Designing a minibinder against a NarL/FixJ family response regulator

The target is a DNA-binding response regulator from Nitrosospira briensis, with this sequence: MTEESIVRIMIVDDLPIVIHGLRQVLEATPTFSVVAEAGNAEEARFHVKNRKIDLVIMDIRLQSSTNGIELTKEFSAGIENPAILIFSDEKHVEFVRRALRAGARGYLLKGSDIGKIRSAIGIVMEGSIYLDVKLPRPTQQELDPLTPTEEKVLRLISEWKTTKQLAFELELAESTVKTHKRNIMSKLYLSGSHELEREAIGRYGNPDDRGGR

The starting binder has 72 residues: MSEDWDETLERIKRRDGKSIAVKASPNGNGEYYAIFQFERNGKLRSMVIVNDDRDYLESAVELGLEIIEELQ

Computed backbone of the complex, before any changes:
Amino acid sequence: MTEESIVRIMIVDDLPIVIHGLRQVLEATPTFSVVAEAGNAEEARFHVKNRKIDLVIMDIRLQSSTNGIELTKEFSAGIENPAILIFSDEKHVEFVRRALRAGARGYLLKGSDIGKIRSAIGIVMEGSIYLDVKLPRPTQQELDPLTPTEEKVLRLISEWKTTKQLAFELELAESTVKTHKRNIMSKLYLSGSHELEREAIGRYGNPDDRGGR
Amino acid sequence: MSEDWDETLERIKRRDGKSIAVKASPNGNGEYYAIFQFERNGKLRSMVIVNDDRDYLESAVELGLEIIEELQ
């Protein structure tokens, strides 16, 4: 990347405060231009089709039927696709591997300072790979099983219970149920609610109840 | 540190049959960058893994080699 080139960036994140904060940080660098923002997969698809975008900064967790890793795979098809840099709270190396297999060329942790962000973009725009990854400790992975409550949450998801129904049955606040879902996904290395539902069904579901037998 | 790094690089080259250069350097924040240089589609490419603990350098090298193999 030459220092004189403008890198045209799209930010994809379902939280407006994250988009706003990231735009402010990126535009402190004169060679970066945020040319598009997307709060969901459909907006991201529209902008990729209708704008010149060199780099996509992609959150993994989107409130869409398509998560950010799946969207990365979608955008990485073809020769003149944008470079994709994942920007995520998920630190485990398995998320990094899945992102790279989907076509991402960088993985950056939320909370990184502008220096790291600038370095990552520079490396990725040159066609190289930048990984900011926390190496797993074997005992931590082996000792982080689902709690009994998390197992019950996962079972109830296999029974098609809504967050409200889960909260009622478990005598918990809805926000607490959502926290349990996020913890389950982190422990099982799942990147979205569709994968969580598939996992729940695989563990506890009746194979005949989906009309596919 | 440099001696351990050099030994790791030599083993990597012999094992893969490819020219892979691995360097580890501290930065201004006390972090270590493991930098891999490898050939892909006739061009020299880099991969950088950021690591905040010198004691995990060998694990970072192993991870990087696994990733490079998966991507090729």
């Amino acid at each position: 990347m030459t220092e004189e080139s403008i890198v045209r960036i799209m930010i994809v994140d379902d939280l407006p405060i994250v988009i706003h904060g990231l735009r402010q940080v990126l535009e402190a660098t004169p060679t970066f231009s945020v040319v598009a923002e997307a709060g969901n997969a459909e907006e991201a698809r529209f902008h990729v089709k209708n704008r010149k975008i060199d780099l996509v900064i992609m959150d993994i967790r989107l409130q869409s039927s398509t998560n950010g890793i799946e969207l990365t795979k979608e955008f990485s098809a073809g020769i003149e696709n944008p470079a994709i840099l994942i920007f995520s709270d998920e630190k485990h190396v398995e998320f990094v591997r899945r992102a790279l297999r989907a076509g991402a060329r960088g993985y950056l942790l939320k909370g990184s300072d502008i220096g790291k962000i600038r370095s990552a973009i520079g490396i990725v725009m040159e066609g190289s790979i930048y990984l900011d990854v926390k190496l797993p400790r074997p005992t931590q992975q082996e000792l982080d099983p689902l709690t009994p409550t998390e197992e019950k949450v996962l079972r109830l998801i296999s029974e098609w219970k809504t967050t409200k129904q889960l909260a009622f049955e478990l005598e918990l606040a809805e926000s607490t149920v959502k926290t349990h879902k996020r913890n389950i996904m982190s422990k099982l290395y799942l990147s979205g609610s569709h994968e969580l539902e598939r996992e729940a069904i695989g563990r506890y579901g009746n194979p005949d109840d989906r009309g596919g037998r | 540190m440099s001696e351990d790094w050099d030994e790791t690089l030599e083993r990597i080259k012999r094992r893969d049959g490819k020219s892979i250069a691995v360097k580890a350097s501290p930065n201004g924040n006390g972090e270590y960058y493991a930098i891999f240089q490898f050939e892909r589609n006739g061009k020299l490419r880099s991969m950088v893994i950021v690591n905040d603990d010198r004691d995990y350098l060998e694990s970072a090298v192993e991870l990087g080699l696994e990733i490079i193999e998966e991507l090729q």

The site centers on the target strand from Ile129 to Asp132, which pairs backbone to backbone with the binder's third strand. Around it the target offers nonpolar side chains (Val93, Leu100, Ile123, Leu135) and positive ones (Arg97, Arg105, Lys116, Arg137). All structures and binding outcomes here are computed, not measured. Each round modifies the best design so far, and only improvements are carried forward.

Round 1. Could you tell me whether changing phenylalanine 38 to tyrosine improves predicted affinity?

Prediction: No, affinity is about steady, and Phe38 stays. On the binder's second strand, it has no lasting target contact, and tyrosine only grazes target Ile129. The added hydroxyl seems to find little to do.

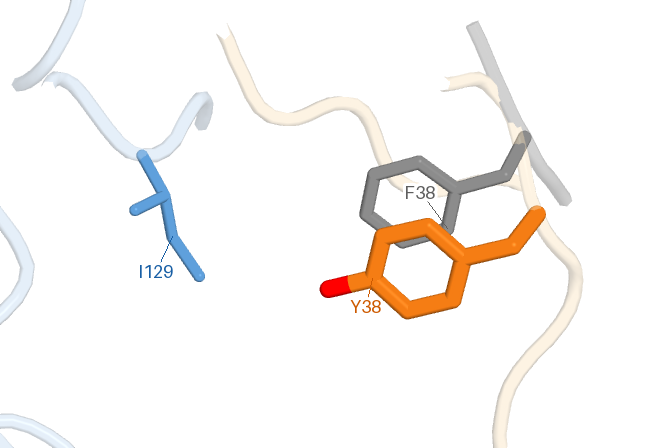
Phenylalanine 38 to tyrosine beside target Ile129, with the old side chain gray, the new one orange and the target blue. Each close-up shows one of several predicted models, with close polar atoms joined by dashes; the description keeps to bonds found in a majority of the models.

Round 2. If I change serine 46 to glutamate, methionine 47 to phenylalanine, tyrosine 56 to valine and leucine 71 to aspartate, does modelled binding go down?

Prediction: Yes, it drops. Binder Ser46 hydrogen-bonds with target Ser128 and Ile129, binder Met47 and Leu71 rest on Ile129, and binder Tyr56 lies against target Leu135 and Arg137. The variant cannot be placed reliably, so disrupted packing is only a plausible cause, and no single substitution can be blamed.

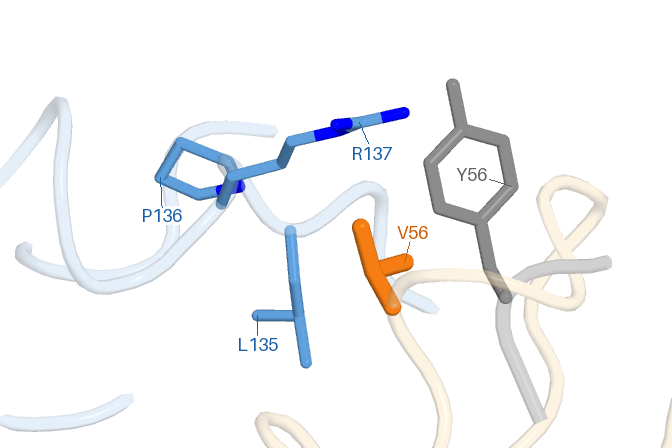
Tyrosine 56 to valine, with target Leu135, Pro136 and Arg137.

Round 3. Is arginine 45 to glutamate expected to be a gain-of-affinity substitution?

Prediction: Yes, affinity improves. On the binder's third strand, Arg45 hydrogen-bonds to the backbone of target Glu126, whereas Glu45 forms a salt bridge with target Arg105. A negative charge probably suits this spot, where binder Arg40 also sits close to Arg105. Glu45 is carried forward.

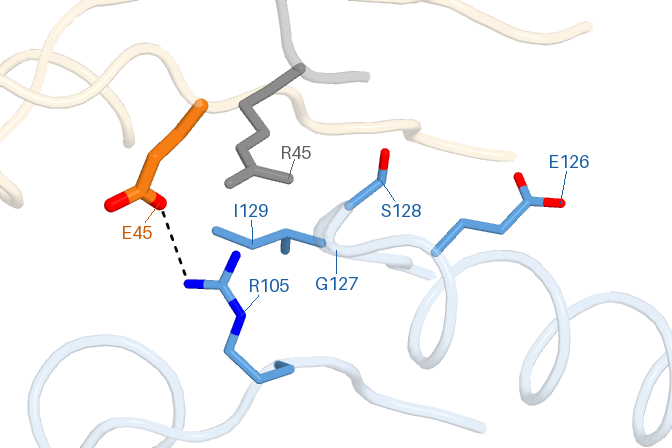
Arginine 45 to glutamate, with target Arg105 and Glu126 through Ile129.

Round 4. What would you expect arginine 40 to tyrosine, methionine 47 to tyrosine, valine 50 to alanine and leucine 71 to methionine to do to binding?

Prediction: Probably weaken it greatly. Replacing binder Arg40 removes a like charge near target Arg105, but the other substitutions alter nonpolar contacts: binder Met47 with target Ile129 and Leu131, Val50 with target Tyr130, and Leu71 with target Leu100. That cost may outweigh any relief, though no trustworthy arrangement emerges to show it.

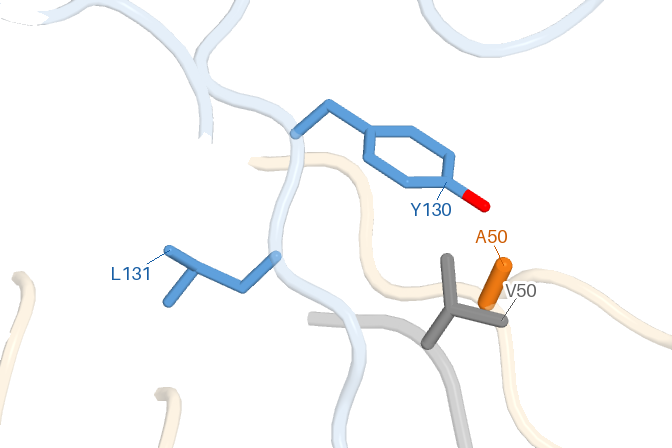
Valine 50 to alanine, with target Tyr130 and Leu131.

Round 5. Would swapping the best design so far for the valine 50 to phenylalanine variant improve our hit?

Prediction: No, a setback. This third-strand position keeps its backbone bond to target Leu131, but the ring lies against target Lys116 and Asp132 instead of Tyr130. Binder Glu31 loses its salt bridge to Lys116. The ring may be too bulky here, and new bridges from binder Asp53 and Asp55 to target Arg137 do not compensate.

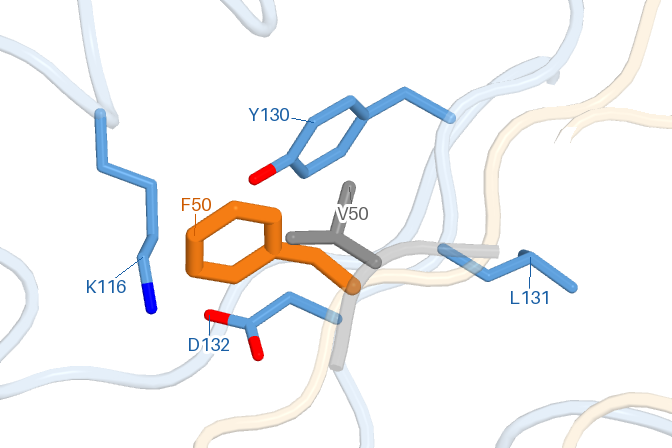
Valine 50 to phenylalanine, with target Lys116, Tyr130, Leu131 and Asp132.

Round 6. Are aspartate 6 to arginine, asparagine 51 to aspartate, serine 59 to asparagine and leucine 63 to phenylalanine together harmful or helpful to the complex?

Prediction: Helpful. On the binder's second helix, Asn59 settles against target Pro138, which serine only brushes. Phe63 keeps leucine's contact with target Val93 and trades Val133 for Leu135. Binder Arg6 and Asp51 make no lasting contact, while binder Tyr33 gains packing with target Ile123 and Asp53 bridges to target Arg137. Fuller packing may explain the gain, but the credit cannot be divided. All four are carried forward.

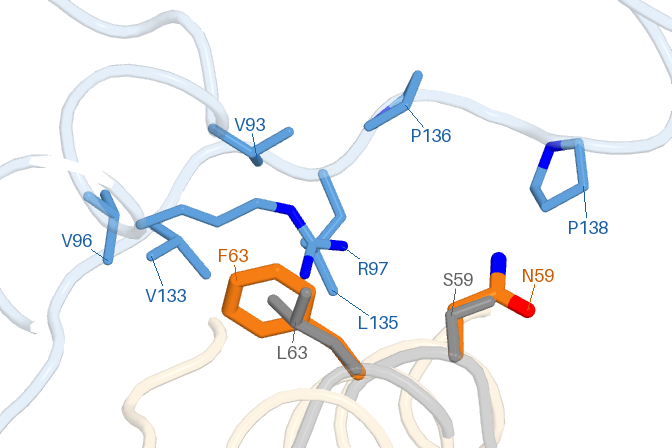
Leucine 63 to phenylalanine and serine 59 to asparagine, with target residues including Val93, Val133, Leu135 and Pro138.

Round 7. Could you tell me whether methionine 47 to glutamate improves predicted affinity?

Prediction: No, affinity drops sharply. Met47, on the binder's pairing strand, covers target Ile129 and Leu131. The variant has no dependable placement, but burying a charge against these nonpolar side chains would likely be costly.

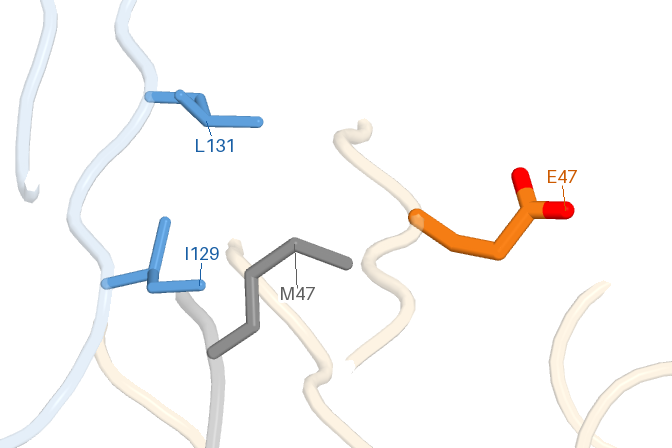
Methionine 47 to glutamate, overlaid on the earlier design's pose, with target Ile129 and Leu131.

Round 8. If I change asparagine 27 to methionine, valine 48 to glutamine, asparagine 59 to aspartate and glutamate 70 to aspartate, does modelled binding go down?

Prediction: Yes, it drops. Binder loop residue 27 loses its hydrogen bond to target Ser119. Gln48 preserves the strand pairing but not valine's contact with target Ile123, and Asp59 lets go of target Pro138. Glu70 bridges target Arg97 and Arg101, whereas the shorter aspartate reaches only Arg101. Any of these losses could contribute.

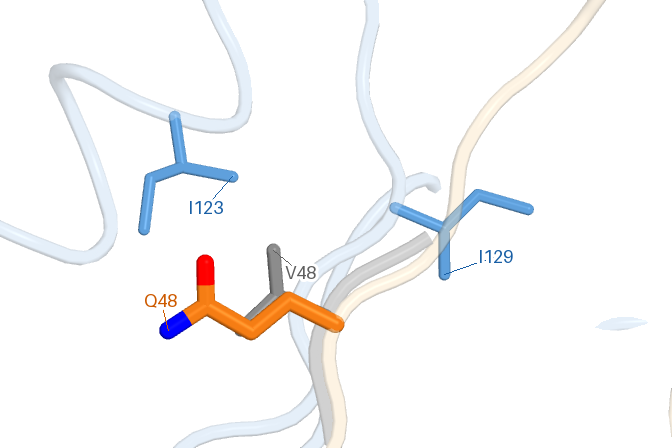
Valine 48 to glutamine, with target Ile123 and Ile129.

Round 9. Is a gain in affinity expected from isoleucine 49 to valine, alanine 60 to glycine, phenylalanine 63 to lysine and leucine 71 to phenylalanine?

Prediction: No, they greatly reduce affinity. Val49 only skims target Leu131, where isoleucine fits closely. Lys63 gives up the ring's packing with target Val93 and Leu135, and Gly60, like alanine, hardly reaches Leu135. Phe71 gains contact with target Arg101, but binder Glu66 loses its bridge to target Arg97. Thinner nonpolar packing is a likely shared cause.

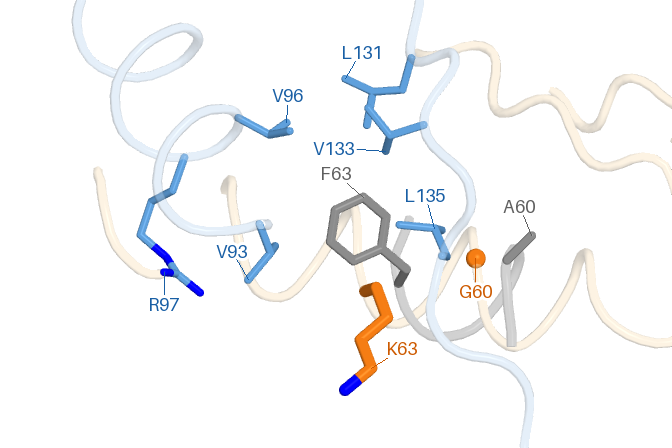
Phenylalanine 63 to lysine and alanine 60 to glycine, with target residues including Val93, Arg97, Leu131 and Leu135.

Round 10. What would you expect arginine 15 to lysine to do to binding, if anything?

Prediction: Probably weaken it. Neither side chain, on the binder's first helix, has a steady hold on the target. Binder Tyr33 and Val48 both lose their packing with target Ile123, but the contacts do not reveal why.

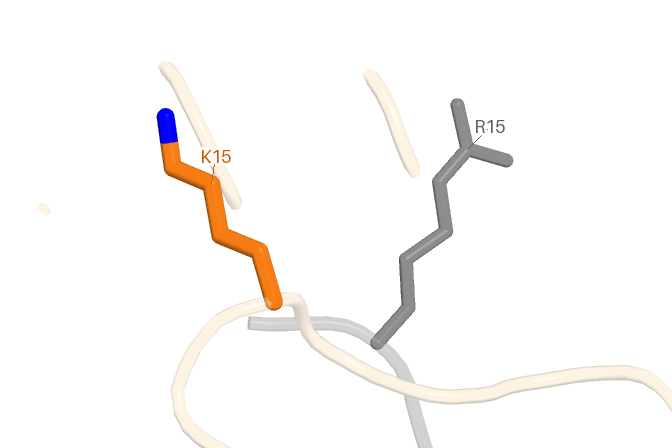
Arginine 15 to lysine, with the old binder overlaid on the new pose and no target residue near enough to draw.

Round 11. Would swapping the best design so far for the aspartate 53 to threonine variant improve our hit?

Prediction: No, a setback. Asp53, in a binder loop, forms a salt bridge with target Arg137 that neutral threonine cannot make. Binder Tyr33 also slips off target Ile123. The result suggests that an acidic partner for Arg137 is valuable.

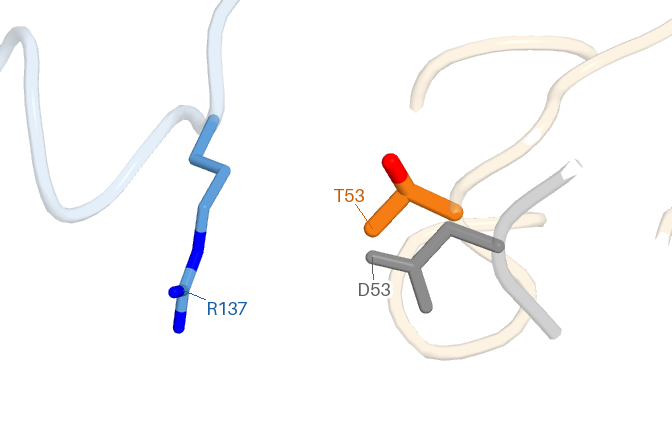
Aspartate 53 to threonine, with target Arg137.

Round 12. Is alanine 60 to threonine harmful or helpful to the complex?

Prediction: Helpful. On the binder's second helix, alanine scarcely reaches target Leu135, while the larger threonine sits against it, probably filling a gap. Binder Tyr56 gains contact with target Pro138, and Asn59 hydrogen-bonds to the backbone of target Pro136. Binder Asp51 takes over from Asp53 in bridging to target Arg137. Thr60 is carried forward.

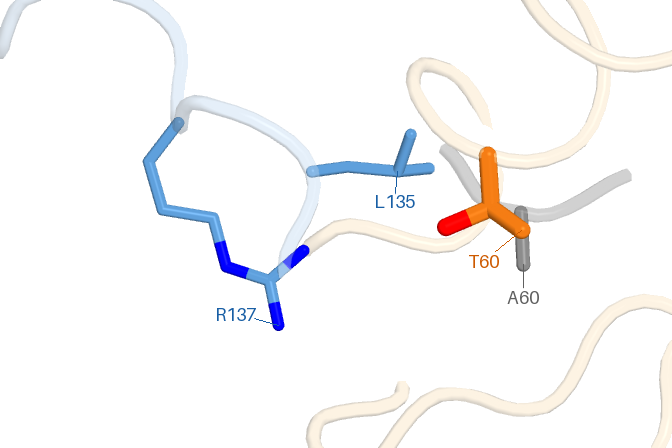
Alanine 60 to threonine, with target Leu135 and Arg137.

Round 13. Could you tell me whether phenylalanine 38 to tyrosine improves the predicted affinity of this updated binder?

Prediction: No, affinity drops. Either ring just brushes target Ile129, and binder Asn27 loses its packing with target Gly115, which offers little explanation. A substitution that is neutral in one design, as in round 1, can be unfavorable in another.

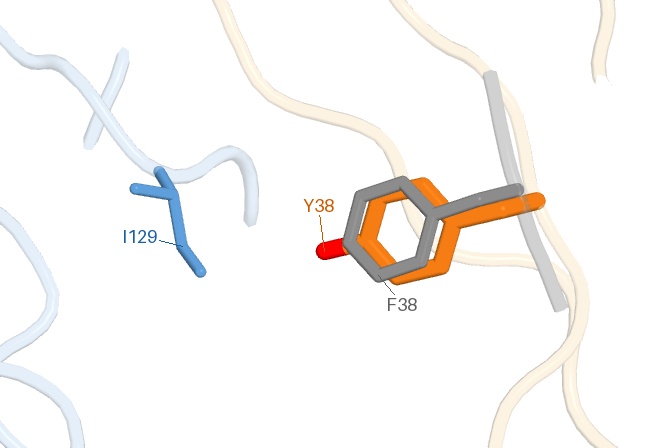
Phenylalanine 38 to tyrosine, with target Ile129.

Round 14. If I change glutamate 10 to arginine, does modelled binding go down?

Prediction: Yes, it drops. This position on the binder's first helix has no lasting target contact either way. Binder Asn27 loses its contacts with target Gly115 and Ser119, and a like-charge approach between binder Glu31 and target Asp132 disappears. Any link to position 10 is indirect and unclear.

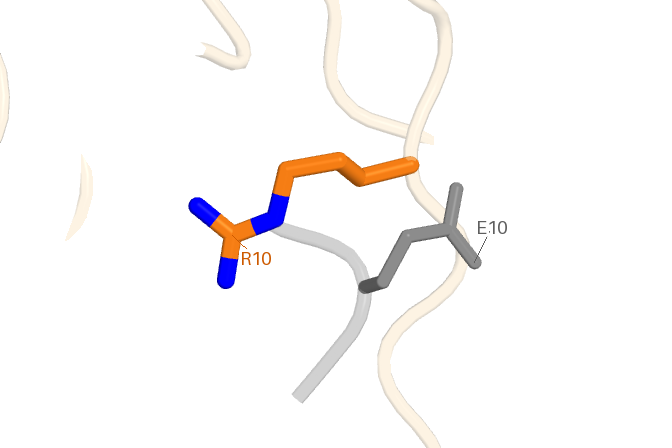
Glutamate 10 to arginine, with the old binder overlaid on the new pose and no target residue near enough to draw.

Round 15. Is valine 50 to arginine expected to be a gain-of-affinity substitution?

Prediction: No, it greatly reduces affinity. Arginine retains valine's contacts with target Tyr130, Leu131 and Asp132, but also presses against the positive target Lys116. The binder shifts, gaining contacts with target Lys134 and Leu135 while its Asn27 leaves target Gly115 and Ser119. Together with round 5, this suggests that large side chains fit poorly here.

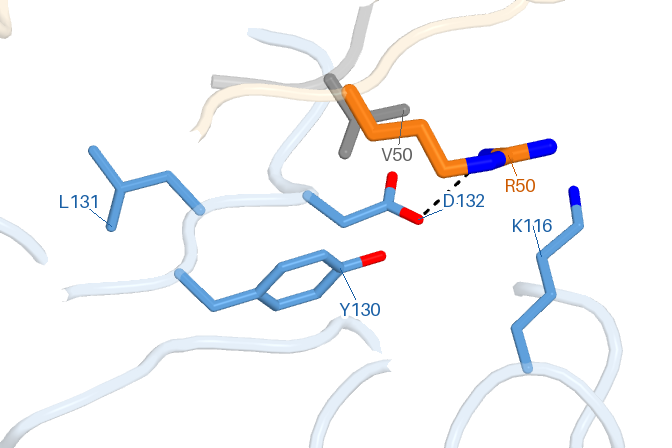
Valine 50 to arginine, with target Lys116, Tyr130, Leu131 and Asp132.

Round 16. What would you expect tyrosine 32 to phenylalanine to do to binding, if anything?

Prediction: Probably nothing. Neither ring, on the binder's second strand, engages the target steadily, so the hydroxyl appears unimportant to the interface. Tyr32 stays.

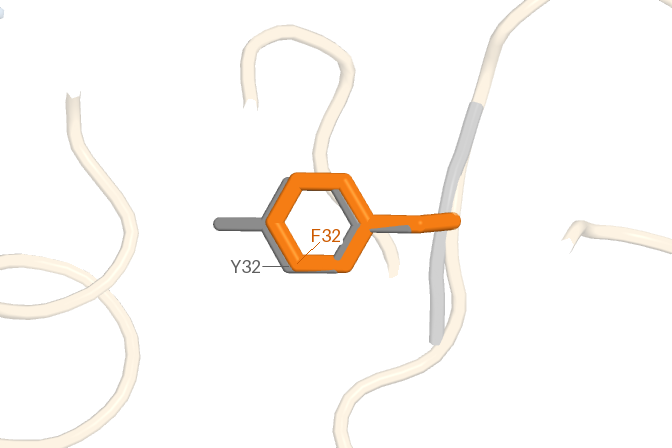
Tyrosine 32 to phenylalanine, with no target residue near enough to draw.

Round 17. Would swapping the best design so far for the methionine 47 to arginine variant improve our hit?

Prediction: No, a large setback. Methionine lies against target Ile129 and Leu131, and with arginine the complex has no convincing arrangement. Since glutamate also fares badly, this patch seems to disfavor charge of either sign.

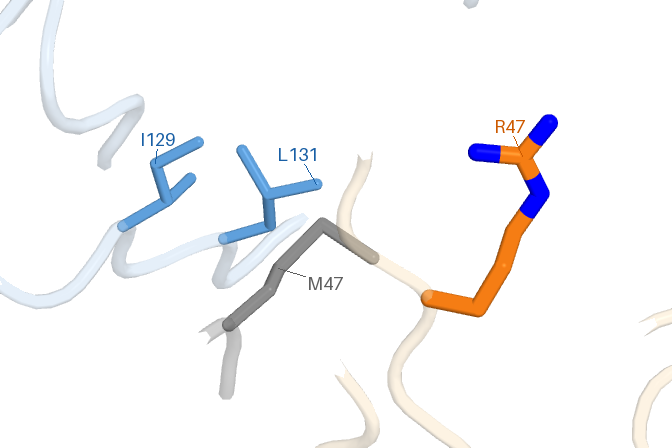
Methionine 47 to arginine, overlaid on the earlier design's pose, with target Ile129 and Leu131.

Round 18. Are tyrosine 33 to valine, isoleucine 49 to valine, aspartate 53 to asparagine and leucine 65 to isoleucine together harmful or helpful to the complex?

Prediction: Harmful. On the binder's second strand, Val33 lacks tyrosine's contact with target Ile123. Val49 still meets target Leu131, Asn53 loses a glancing contact with target Arg137, and position 65 remains off the interface. Binder Asn27 and Asn59 also lose their hydrogen bonds to the target. The missing ring may matter, but its effect is not isolated.

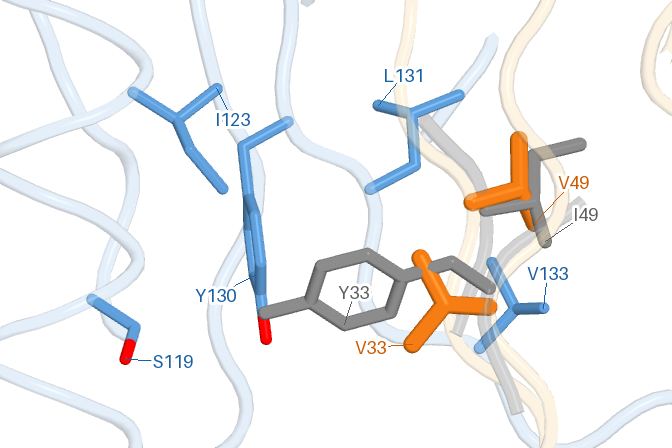
Isoleucine 49 to valine and tyrosine 33 to valine, with target residues including Ser119, Ile123 and Leu131.

The best design overall comes from round 12, with this sequence: MSEDWRETLERIKRRDGKSIAVKASPNGNGEYYAIFQFERNGKLESMVIVDDDRDYLENTVEFGLEIIEELQ

It carries aspartate 6 to arginine, arginine 45 to glutamate, asparagine 51 to aspartate, serine 59 to asparagine, alanine 60 to threonine and leucine 63 to phenylalanine. It is predicted to bind far better than the start, with a confidently modelled interface.

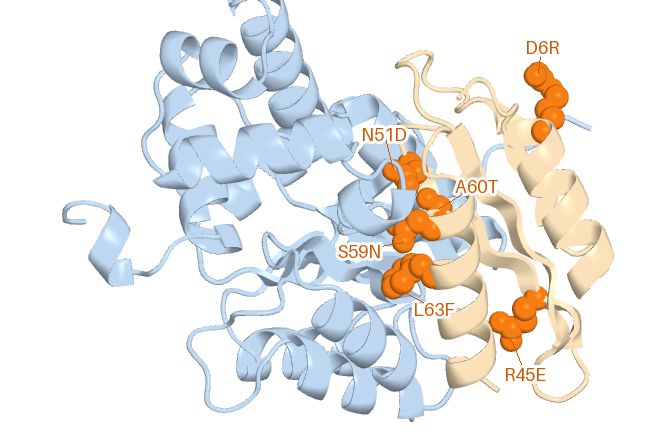
The final complex, with the target pale blue, the binder pale orange and side chains that differ from the start as orange spheres.

The predictions favor a binder strand that pairs with target Ile129 and Leu131 and carries nonpolar side chains: Met47 against both residues, Val48 against target Ile123, Ile49 against Leu131, and a compact Val50 against target Tyr130. On the binder's second helix they favor threonine over alanine at 60, reaching target Leu135. Binder Phe63 on target Val93 and Leu135, and Asn59 on target Pro138, are supported only as part of a group. Binder Tyr33 on target Ile123 and Asn27 at target Ser119 are contacts that often vanish in poorer variants.

Around this core, the predictions favor acidic binder residues facing the target's arginines: Glu45 for Arg105, aspartates in the 51 to 53 stretch for Arg137, and Glu66 and Glu70 for the Arg97 and Arg101 patch, though those last two are never tested alone. They disfavor charge at binder position 47 and bulk at 50, and they caution against assuming that positions away from the interface, such as 10 and 15, are free to change.